# Fitting an antibody to TRM112

The site on the multifunctional methyltransferase subunit TRM112 poses a mixed chemical problem: acidic side chains, nonpolar patches and exposed backbone share one surface. A binder must cover the nonpolar parts while compensating any polar group that it cuts off from water.

Target sequence: MVRLITHNMLACHVKNCTKDNFPLVFSEVELVERPAPINPDFIKRFLPKLDWKALVDTARSLGDTSLPDTMPENWTDEEIQALHHVLFELHVEEGIMTCRGCGHAYPVANGIPNMLLAEHEVGR

Starting antibody Fv: VH: QVQLVQSGAEVKKPGASVKVSCKASGYTFTGYFIHWVRQAPGQGLEWMGRIHPGSGYTKYAPRLQDRVTMTRDTSTSTVYMELSSLRSEDTAVYYCARLEFETDNIYWGQGTTVTVSS VL: DVVMTQSPLSLPVTLGQPASISCKSSQSFSSKYQLADLHWFQQRPGQSPRRLIYKGSERDSGVPDRFSGSGSGTDFTLKISRVEAEDVGVYYCMQNLKAPLTFGQGTRLEIK

In silico complex, binder last:
């Protein structure tokens, strides 16, 4: 159940991995589309929390080209529908998320990302 | 220094199984996939599958998925590839590799020759 | 499965001359971002494979700048601007767009 709203908040969390640690890069993805109820008010309030470039780049890497390069200032119903689809209806069931900085791999199986680290990799 | 050291050459009869080991050192074993790639004499490279040592998750090439099993032992930082019901066509050099596609860090084992003959 | 088809399969080249190896996929890499899923390997006689190019155009550590990768859609190219004696070997393209990962058949480069 990895959705792009969740992915947009995930970074590599290996100790001392601070350059190019976001976004994680998908590869070998099995993507499933699942309908979800739209909540336009939630979507509009969530906009400030999104890294827009990461979202658009990731969506395009998964084959969805519906989002514009820059975040709209005045949203049409069609634009809200596209964002809803990208954030909530694209599900990565299988695949790999890889850190661009250190190469650390975070597999996704059965929709569940494995974000666990070895003890010495944990920060602090 | 990253190293992948494989077990020695094997000679097997058709119908047997072979288990090749790949011991990793010099990096966090659990954080990176180990791939297995084989090469029959005079032939190209064939991807067999991969394992994520931290989770144990595997993905196998469909041509081999009924005969190949990949496992790991995190206490010894070792990955294993087992191929069952061997045929003469399985005669090849078997490589383990840490293949990573976002950075310039990639490492190969030295290869293990498996010969299947009657 | 994504099938990767290389041409030529045999490539004799005079020292100092350029060489070009083509790789064609059975499925389209439909955006500029998808070059990231195409990689090139070199295998010298008697050795393990070595990656030359990852993410379509990034040279791996220690790879000379005479090697370059390019392409889009279904058509990808590895170029060697000036072939040297140590370049003898077999060259493979490989994709990780989809599992299973698949290699091209290989291109044997020889000095004539």
């Amino acid at each position: 159940m990895v959705r792009l709203i969740t992915h947009n908040m995930l970074a590599c969390h290996v100790k001392n991995c601070t350059k190019d640690n976001f976004p994680l890069v998908f590869s070998e993805v099995e993507l499933v589309e699942r309908p979800a109820p739209i909540n336009p008010d939630f979507i509009k309030r969530f906009l400030p929390k999104l890294d827009w470039k990461a979202l658009v780049d990731t969506a395009r890497s998964l084959g969805d080209t519906s989002l514009p390069d820059t975040m709209p200032e005045n949203w049409t119903d069609e634009e809200i529908q596209a964002l809803h689809h990208v954030l909530f209806e694209l599900h990565v069931e299988e695949g790999i998320m890889t850190c661009r900085g250190c190469g650390h791999a975070y597999p996704v199986a059965n929709g569940i990302p494995n974000m666990l680290l070895a003890e010495h990799e944990v920060g602090r | 220094q990253v190293q992948l050291v494989q077990s020695g050459a094997e000679v097997k009869k058709p119908g047997a199984s072979v288990k090749v080991s790949c011991k990793a050192s010099g990096y966090t074993f659990t954080g990176y996939f180990i791939h297995w790639v084989r090469q029959a004499p005079g032939q190209g490279l064939e991807w067999m599958g991969r394992i994520h040592p931290g989770s144990g998750y595997t993905k196998y090439a469909p041509r081999l998925q009924d005969r190949v099993t990949m496992t790991r032992d995190t206490s010894t930082s070792t990955v294993y590839m087992e191929l069952s019901s061997l045929r003469s066509e399985d005669t090849a050099v078997y490589y383990c590799a840490r293949l990573e596609f976002e950075t310039d860090n990639i490492y190969w084992g030295q290869g293990t020759t498996v010969t299947v003959s009657s | 499965d994504v099938v990767m088809t290389q041409s030529p399969l045999s490539l004799p080249v005079t020292l100092g001359q350029p060489a070009s190896i083509s790789c064609k996929s059975s499925q389209s890499f439909s955006s500029k971002y998808q070059l990231a899923d195409l990689h090139w390997f070199q295998q010298r006689p008697g050795q393990s494979p070595r990656r030359l190019i990852y993410k379509g155009s990034e040279r791996d550590s220690g790879v000379p700048d005479r090697f370059s990768g390019s392409g889009s859609g279904t058509d990808f190219t590895l170029k060697i601007s000036r072939v040297e004696a140590e370049d003898v070997g077999v060259y493979y393209c490989m994709q990780n767009l989809k599992a299973p990962l698949t290699f091209g058949q290989g291109t044997r480069l020889e000095i004539k």

Every structure and outcome here is computed, and none has been measured. Antibody residues are marked HC (heavy chain) or LC (light chain), and unmarked residues belong to the target. Numbering is sequential along each chain. Each mutant is made from the best design so far, the parent sequence, and its changes are kept only if it is predicted to do better.

## HC Gly31→Ile and HC Glu100→Ser

Which better describes the mutant with HC Gly31→Ile and HC Glu100→Ser: a stronger predicted binder than the parent sequence, or a weaker one?

Prediction: A much weaker one. In the parent, HC Gly31 makes a backbone-to-backbone hydrogen bond with Ala105, and HC Glu100 rests against Gly103. The mutant cannot be placed reliably, so its contacts are unknown. A branched isoleucine may fit poorly where backbones meet, but either change could be responsible.

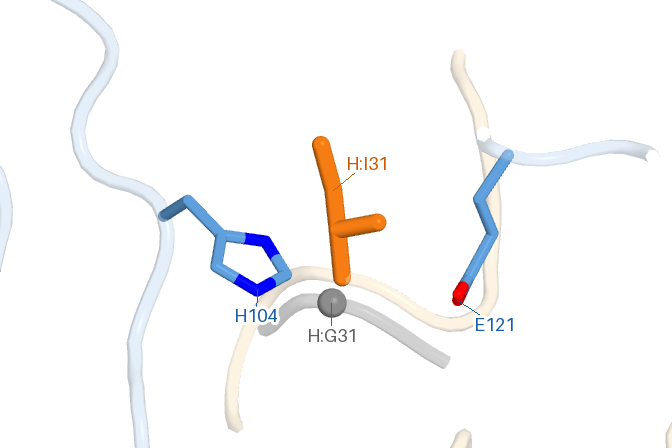
HC Gly31→Ile near target His104 and Glu121, with the old side chain gray, the new one orange and target residues blue. Only one of the repeated predictions is pictured each time, with dashes for its possible hydrogen bonds; only those that persist from model to model count as bonds in the text.

## HC Phe33→Val and LC Leu35→Gln

Is the mutant with HC Phe33→Val and LC Leu35→Gln predicted to improve on the parent sequence?

Prediction: Yes, an improvement, and both changes are kept. HC Phe33 lies against Ile96 and Ala105, which valine only grazes. Neither residue at LC 35 makes lasting contact. Elsewhere, HC Thr28 leaves His120, but HC His52 gains packing with Ala105, LC Tyr33 with Arg60 and LC Gln34 with Ser61. The benefit may therefore be indirect, with neighboring side chains settling closer.

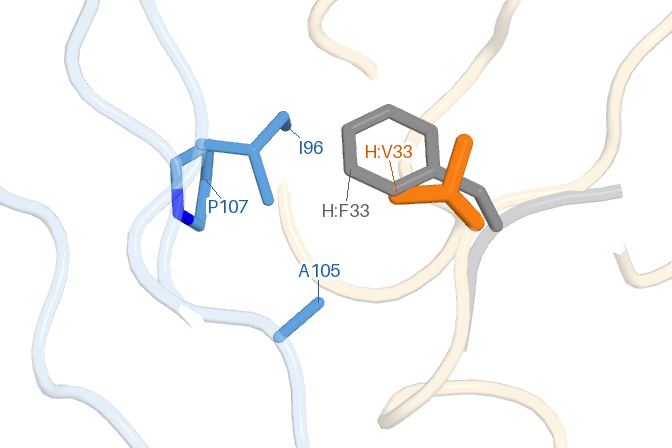
HC Phe33→Val beside target Ile96, Ala105 and Pro107.

## HC His35→Val, HC Ser55→Ile and LC Leu101→Ile

Is the antibody a worse predicted binder after HC His35→Val, HC Ser55→Ile and LC Leu101→Ile?

Prediction: Yes, it binds worse. HC Ile55 presses on Pro107, which serine only skims, and LC Ile101 preserves leucine's contact with Glu28. However, HC Val35 gives up a faint contact with Glu28, LC Asn96 stops packing there, and LC Tyr33 loses its hydrogen bond to Asp57. These losses may outweigh the gains.

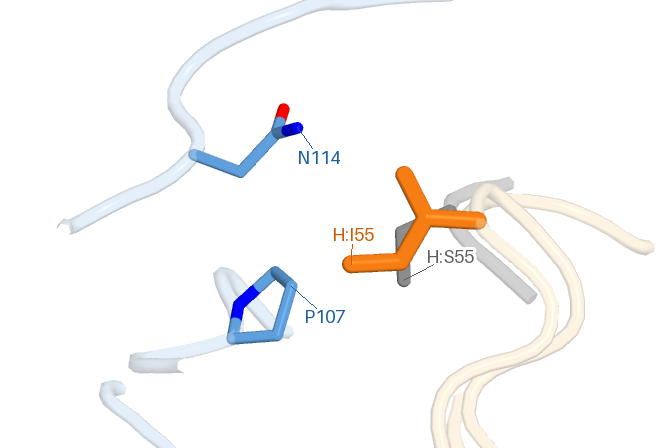
HC Ser55→Ile beside target Pro107 and Asn114.

## HC Gly31→Asn, LC Asn96→Ser and LC Lys98→Ala

Do HC Gly31→Asn, LC Asn96→Ser and LC Lys98→Ala strengthen modelled binding?

Prediction: No, binding gets far weaker. HC Asn31 keeps the backbone bond to Ala105 and adds a hydrogen bond to His104. LC Ser96 retains its backbone bond to Glu28 but loses packing, while LC 98 remains peripheral. These contacts do not explain so large a drop.

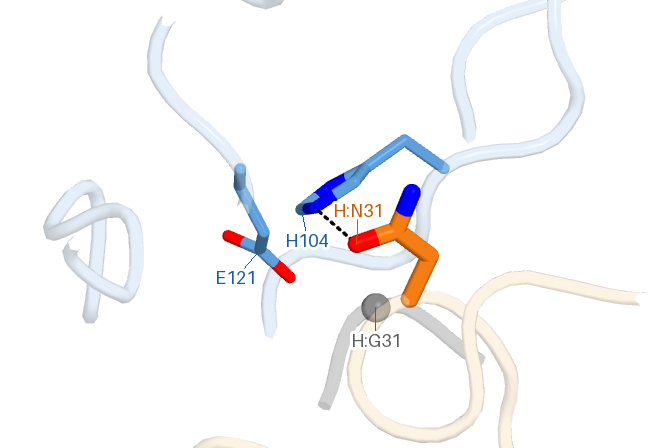
HC Gly31→Asn near target His104 and Glu121.

## HC Tyr32→Phe, LC Lys32→Ser and LC Asp37→His

Would HC Tyr32→Phe, LC Lys32→Ser and LC Asp37→His hurt the antibody's predicted grip?

Prediction: No, they would improve it, and all three join the parent sequence. Where LC Asp37 only brushes Ser27, histidine sits against it and hydrogen-bonds to the Phe26 backbone. Removing a negative charge near Glu28 may also help. HC Phe32 still covers Gly103 but loses tyrosine's bond to the Cys102 backbone and its packing with His104. LC 32 has no stable contact before or after. Histidine is a plausible contributor, though no mutant isolates it.

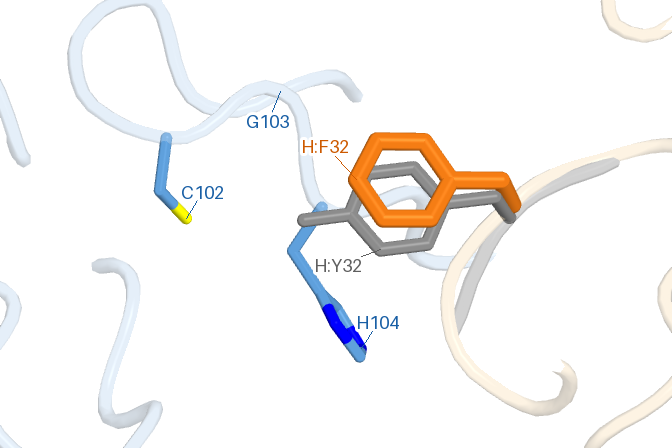
HC Tyr32→Phe beside target Cys102, Gly103 and His104.

## LC Tyr33→Lys and LC Leu101→Arg

Would LC Tyr33→Lys with LC Leu101→Arg make a stronger or a weaker candidate?

Prediction: Far weaker, it seems. LC Tyr33 hydrogen-bonds to Asp57 and lies along a helix at Arg60 and Ser61. The mutant docks differently, with LC Lys33 forming salt bridges to Glu33 and Asp64, and LC Arg101 replacing leucine's packing against Glu28 with a salt bridge. The new charge pairs apparently cannot make up for the original fit.

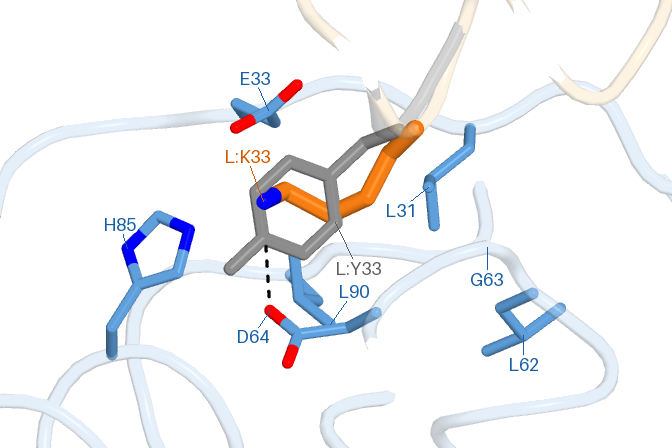
LC Tyr33→Lys near target Glu33, Asp64 and His85, with the old binder laid onto the new pose.

## HC Arg50→Lys, HC Glu102→Asp and LC Leu97→Trp

Is the mutant with HC Arg50→Lys, HC Glu102→Asp and LC Leu97→Trp better described as a stronger or a weaker predicted binder?

Prediction: A weaker one. HC Lys50 preserves the salt bridge to Glu28 and the contact with Ile96. HC Glu102 lies across Val25, Thr98 and Arg100, a patch the shorter aspartate scarcely reaches. LC Trp97 keeps the backbone bond to Val29 but loses that to Glu28. Both reduced reach and added bulk could contribute.

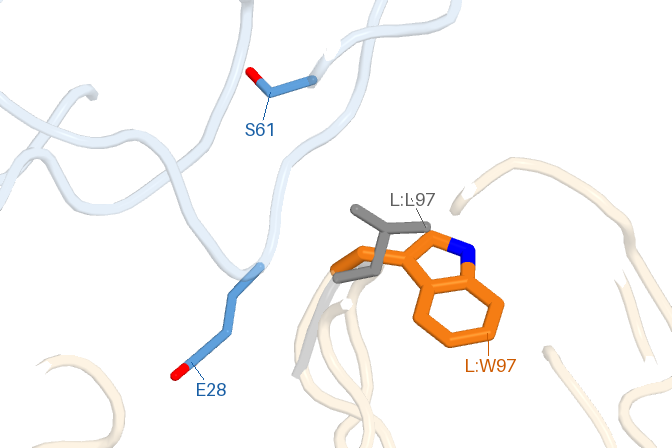
LC Leu97→Trp near target Glu28 and Ser61.

## LC Leu97→Tyr and LC Ala99→Asn

Are LC Leu97→Tyr and LC Ala99→Asn predicted to improve on the parent sequence?

Prediction: No, a step backward. LC Tyr97 keeps the backbone bonds to Glu28 and Val29 and adds a hydrogen bond to the Ser61 backbone. LC Asn99 touches Glu28 as alanine does, adding hydrogen bonds to its backbone and to Glu30. The contacts leave the decline unexplained, although new hydrogen bonds do not always repay the cost of displacing water.

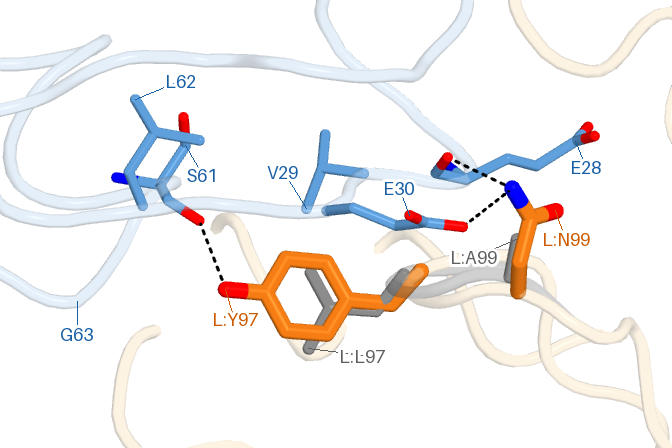
LC Leu97→Tyr and LC Ala99→Asn near target Glu28, Val29, Glu30 and Ser61.

## HC His52→Gln and HC Tyr57→His

Is predicted binding worse after HC His52→Gln and HC Tyr57→His?

Prediction: No, it is about the same, so the parent sequence stays. HC Gln52 loses packing with Ala105 and Pro107 but preserves the hydrogen bond to the Ala105 backbone. HC His57 still covers Pro107 and Ala109, though not Asn114. The hydrogen bond may matter more than the lost packing.

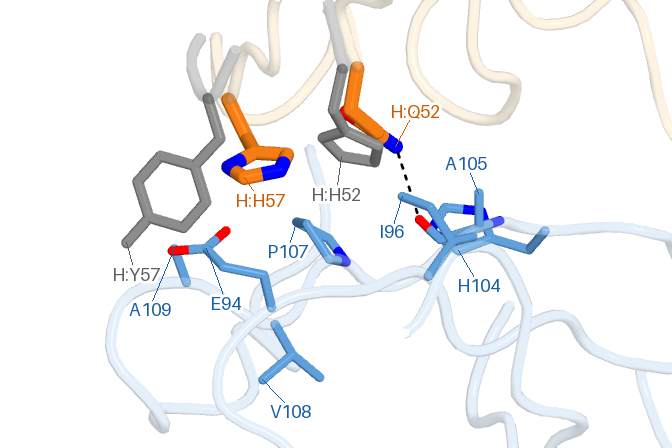
HC His52→Gln and HC Tyr57→His near target Ala105, Pro107 and Ala109.

## LC Ser31→Tyr, LC Leu97→Met and LC Leu101→His

Do LC Ser31→Tyr, LC Leu97→Met and LC Leu101→His strengthen computed binding?

Prediction: No, binding gets much weaker. The antibody shifts position, and LC 31 trades a glancing contact with Arg60 for packing against Glu33. LC His101 hydrogen-bonds to Glu28 in place of leucine's packing, while LC Met97 loses the backbone bonds to Glu28 and Val29. That loss could be either a cause or a consequence of the shift.

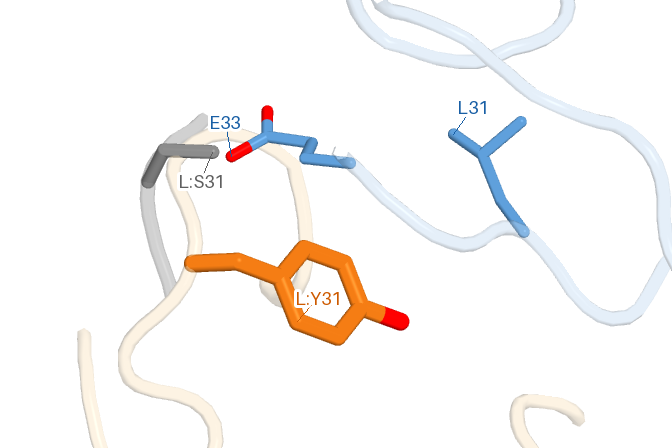
LC Ser31→Tyr near target Leu31 and Glu33, with the old binder laid onto the new pose.

## HC Phe32→Leu and LC Gln34→Tyr

Would HC Phe32→Leu and LC Gln34→Tyr hurt the modelled grip?

Prediction: Yes, they would weaken binding. HC Leu32 only grazes Gly103, where a flat ring probably suits the exposed backbone better. LC Gln34 nestles against Ser61 and hydrogen-bonds to its backbone, whereas tyrosine finds no lasting contact. Either loss could account for the result.

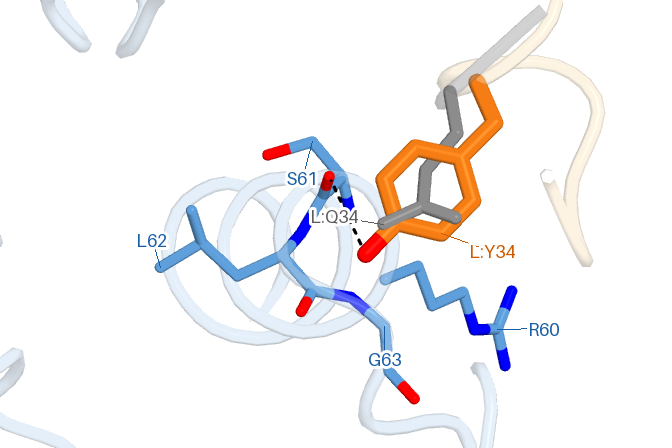
LC Gln34→Tyr near target Arg60, Ser61, Leu62 and Gly63.

## HC Thr30→Gln, HC His35→Gln and HC Arg50→Gly

Would HC Thr30→Gln, HC His35→Gln and HC Arg50→Gly make a stronger or a weaker candidate?

Prediction: Neither; it seems equivalent, and the parent sequence stays. HC Gln30 still meets Ala118 but loses threonine's hydrogen bonds to His120 and Glu121. HC Gly50 gives up Ile96 and the salt bridge to Glu28. Meanwhile, HC Gln35 turns a faint contact with Glu28 into a hydrogen bond, and HC Tyr57 picks up Ile96 and Glu94, which may compensate.

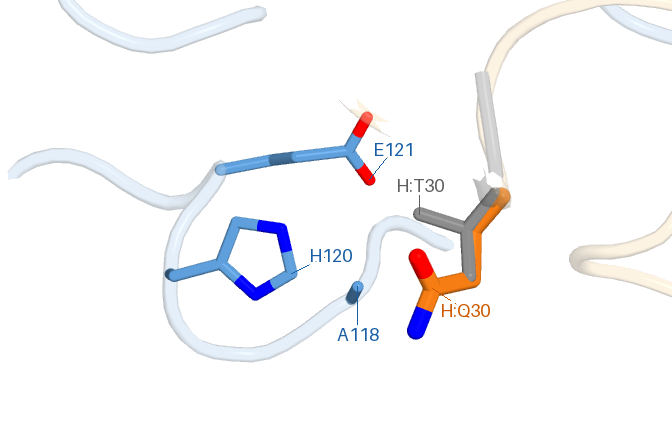
HC Thr30→Gln beside target Ala118, His120 and Glu121.

## HC His52→Leu and HC Glu102→Tyr

Is the antibody expected to bind worse after HC His52→Leu and HC Glu102→Tyr?

Prediction: Yes, it binds worse. HC Leu52 covers Ile96, Ala105 and Pro107, but its nonpolar side chain cannot supply histidine's hydrogen bond to the Ala105 backbone. HC Tyr102 keeps Val25 while losing Thr98 and Arg100. Both positions may need their polar character.

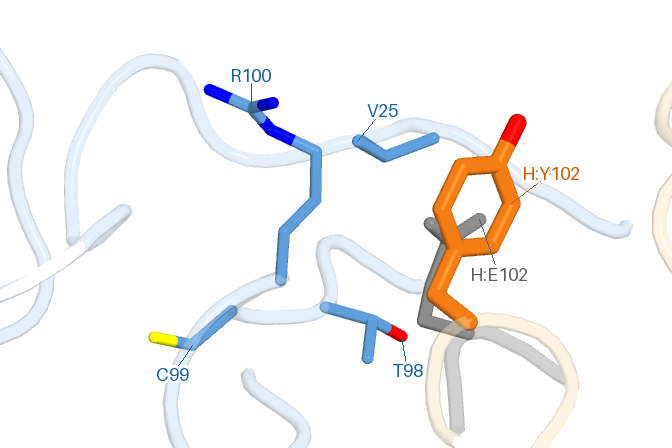
HC Glu102→Tyr beside target Val25, Thr98 and Arg100.

## HC Val33→Phe, HC His52→Phe and HC Tyr57→Phe

Do HC Val33→Phe, HC His52→Phe and HC Tyr57→Phe strengthen predicted binding?

Prediction: No, binding gets far weaker. HC Phe33 extends beyond Ile96 to Ala105 and Pro107, but HC Phe52 loses the hydrogen bond to Ala105, and HC Phe57 keeps only Ala109. HC Thr30 also releases Ala118 and His120. The rings may crowd one another while leaving the target backbone without a polar partner.

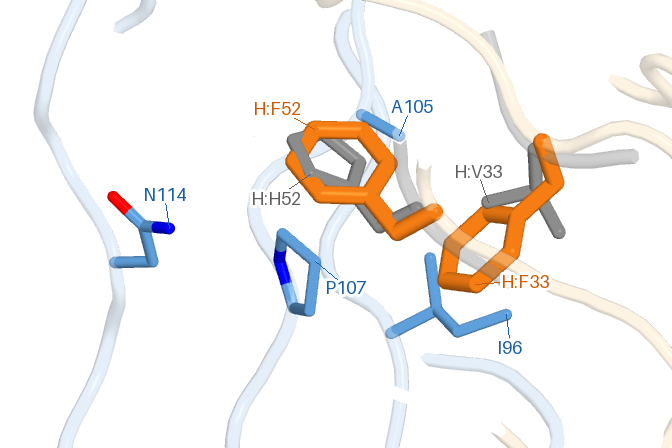
HC His52→Phe and HC Val33→Phe near target Ile96, Ala105 and Pro107.

## The resulting design

The best design carries HC Tyr32→Phe, HC Phe33→Val, LC Lys32→Ser, LC Leu35→Gln and LC Asp37→His. It is predicted to bind far better than the starting antibody, and its interface is modelled with confidence.

Final sequence: VH: QVQLVQSGAEVKKPGASVKVSCKASGYTFTGFVIHWVRQAPGQGLEWMGRIHPGSGYTKYAPRLQDRVTMTRDTSTSTVYMELSSLRSEDTAVYYCARLEFETDNIYWGQGTTVTVSS VL: DVVMTQSPLSLPVTLGQPASISCKSSQSFSSSYQQAHLHWFQQRPGQSPRRLIYKGSERDSGVPDRFSGSGSGTDFTLKISRVEAEDVGVYYCMQNLKAPLTFGQGTRLEIK

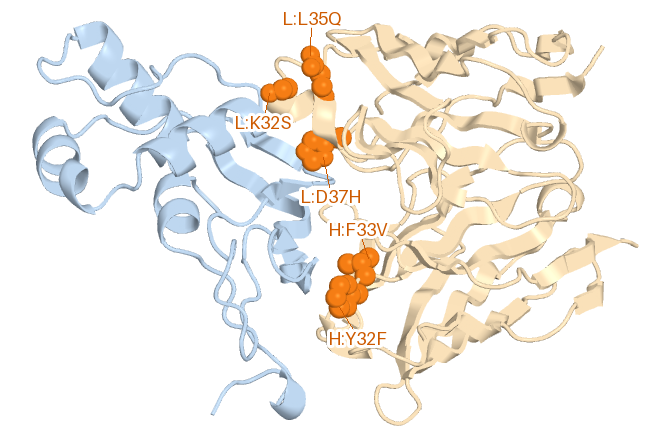
The final complex, with the target pale blue, the antibody pale orange and side chains that differ from the start as orange spheres.

## What TRM112 wants from a binder

Because every mutant combines changes, preferences at single positions are inferences. The predictions favor hydrogen bonds to the target's backbone: HC Gly31 and a polar HC 52, histidine or glutamine, at Ala105; LC His37 at Phe26; and the backbones of LC Asn96 and LC Leu97 along Glu28 and Val29.

Around these, they favor a flat ring at HC 32 over Gly103, a compact valine at HC 33 against Ile96, and glutamate's reach at HC 102. LC Tyr33 and LC Gln34 suit the helix from Asp57 to Ser61. Beside Glu28, leucine is favored at LC 101, while the salt bridge from HC Arg50 appears replaceable.

The predictions discourage adding a side chain at HC 31, making HC 52 nonpolar, replacing LC Leu97 with longer or bulkier residues, and putting arginine or histidine at LC 101. They favor preserving the existing fit over simply adding salt bridges or hydrogen bonds.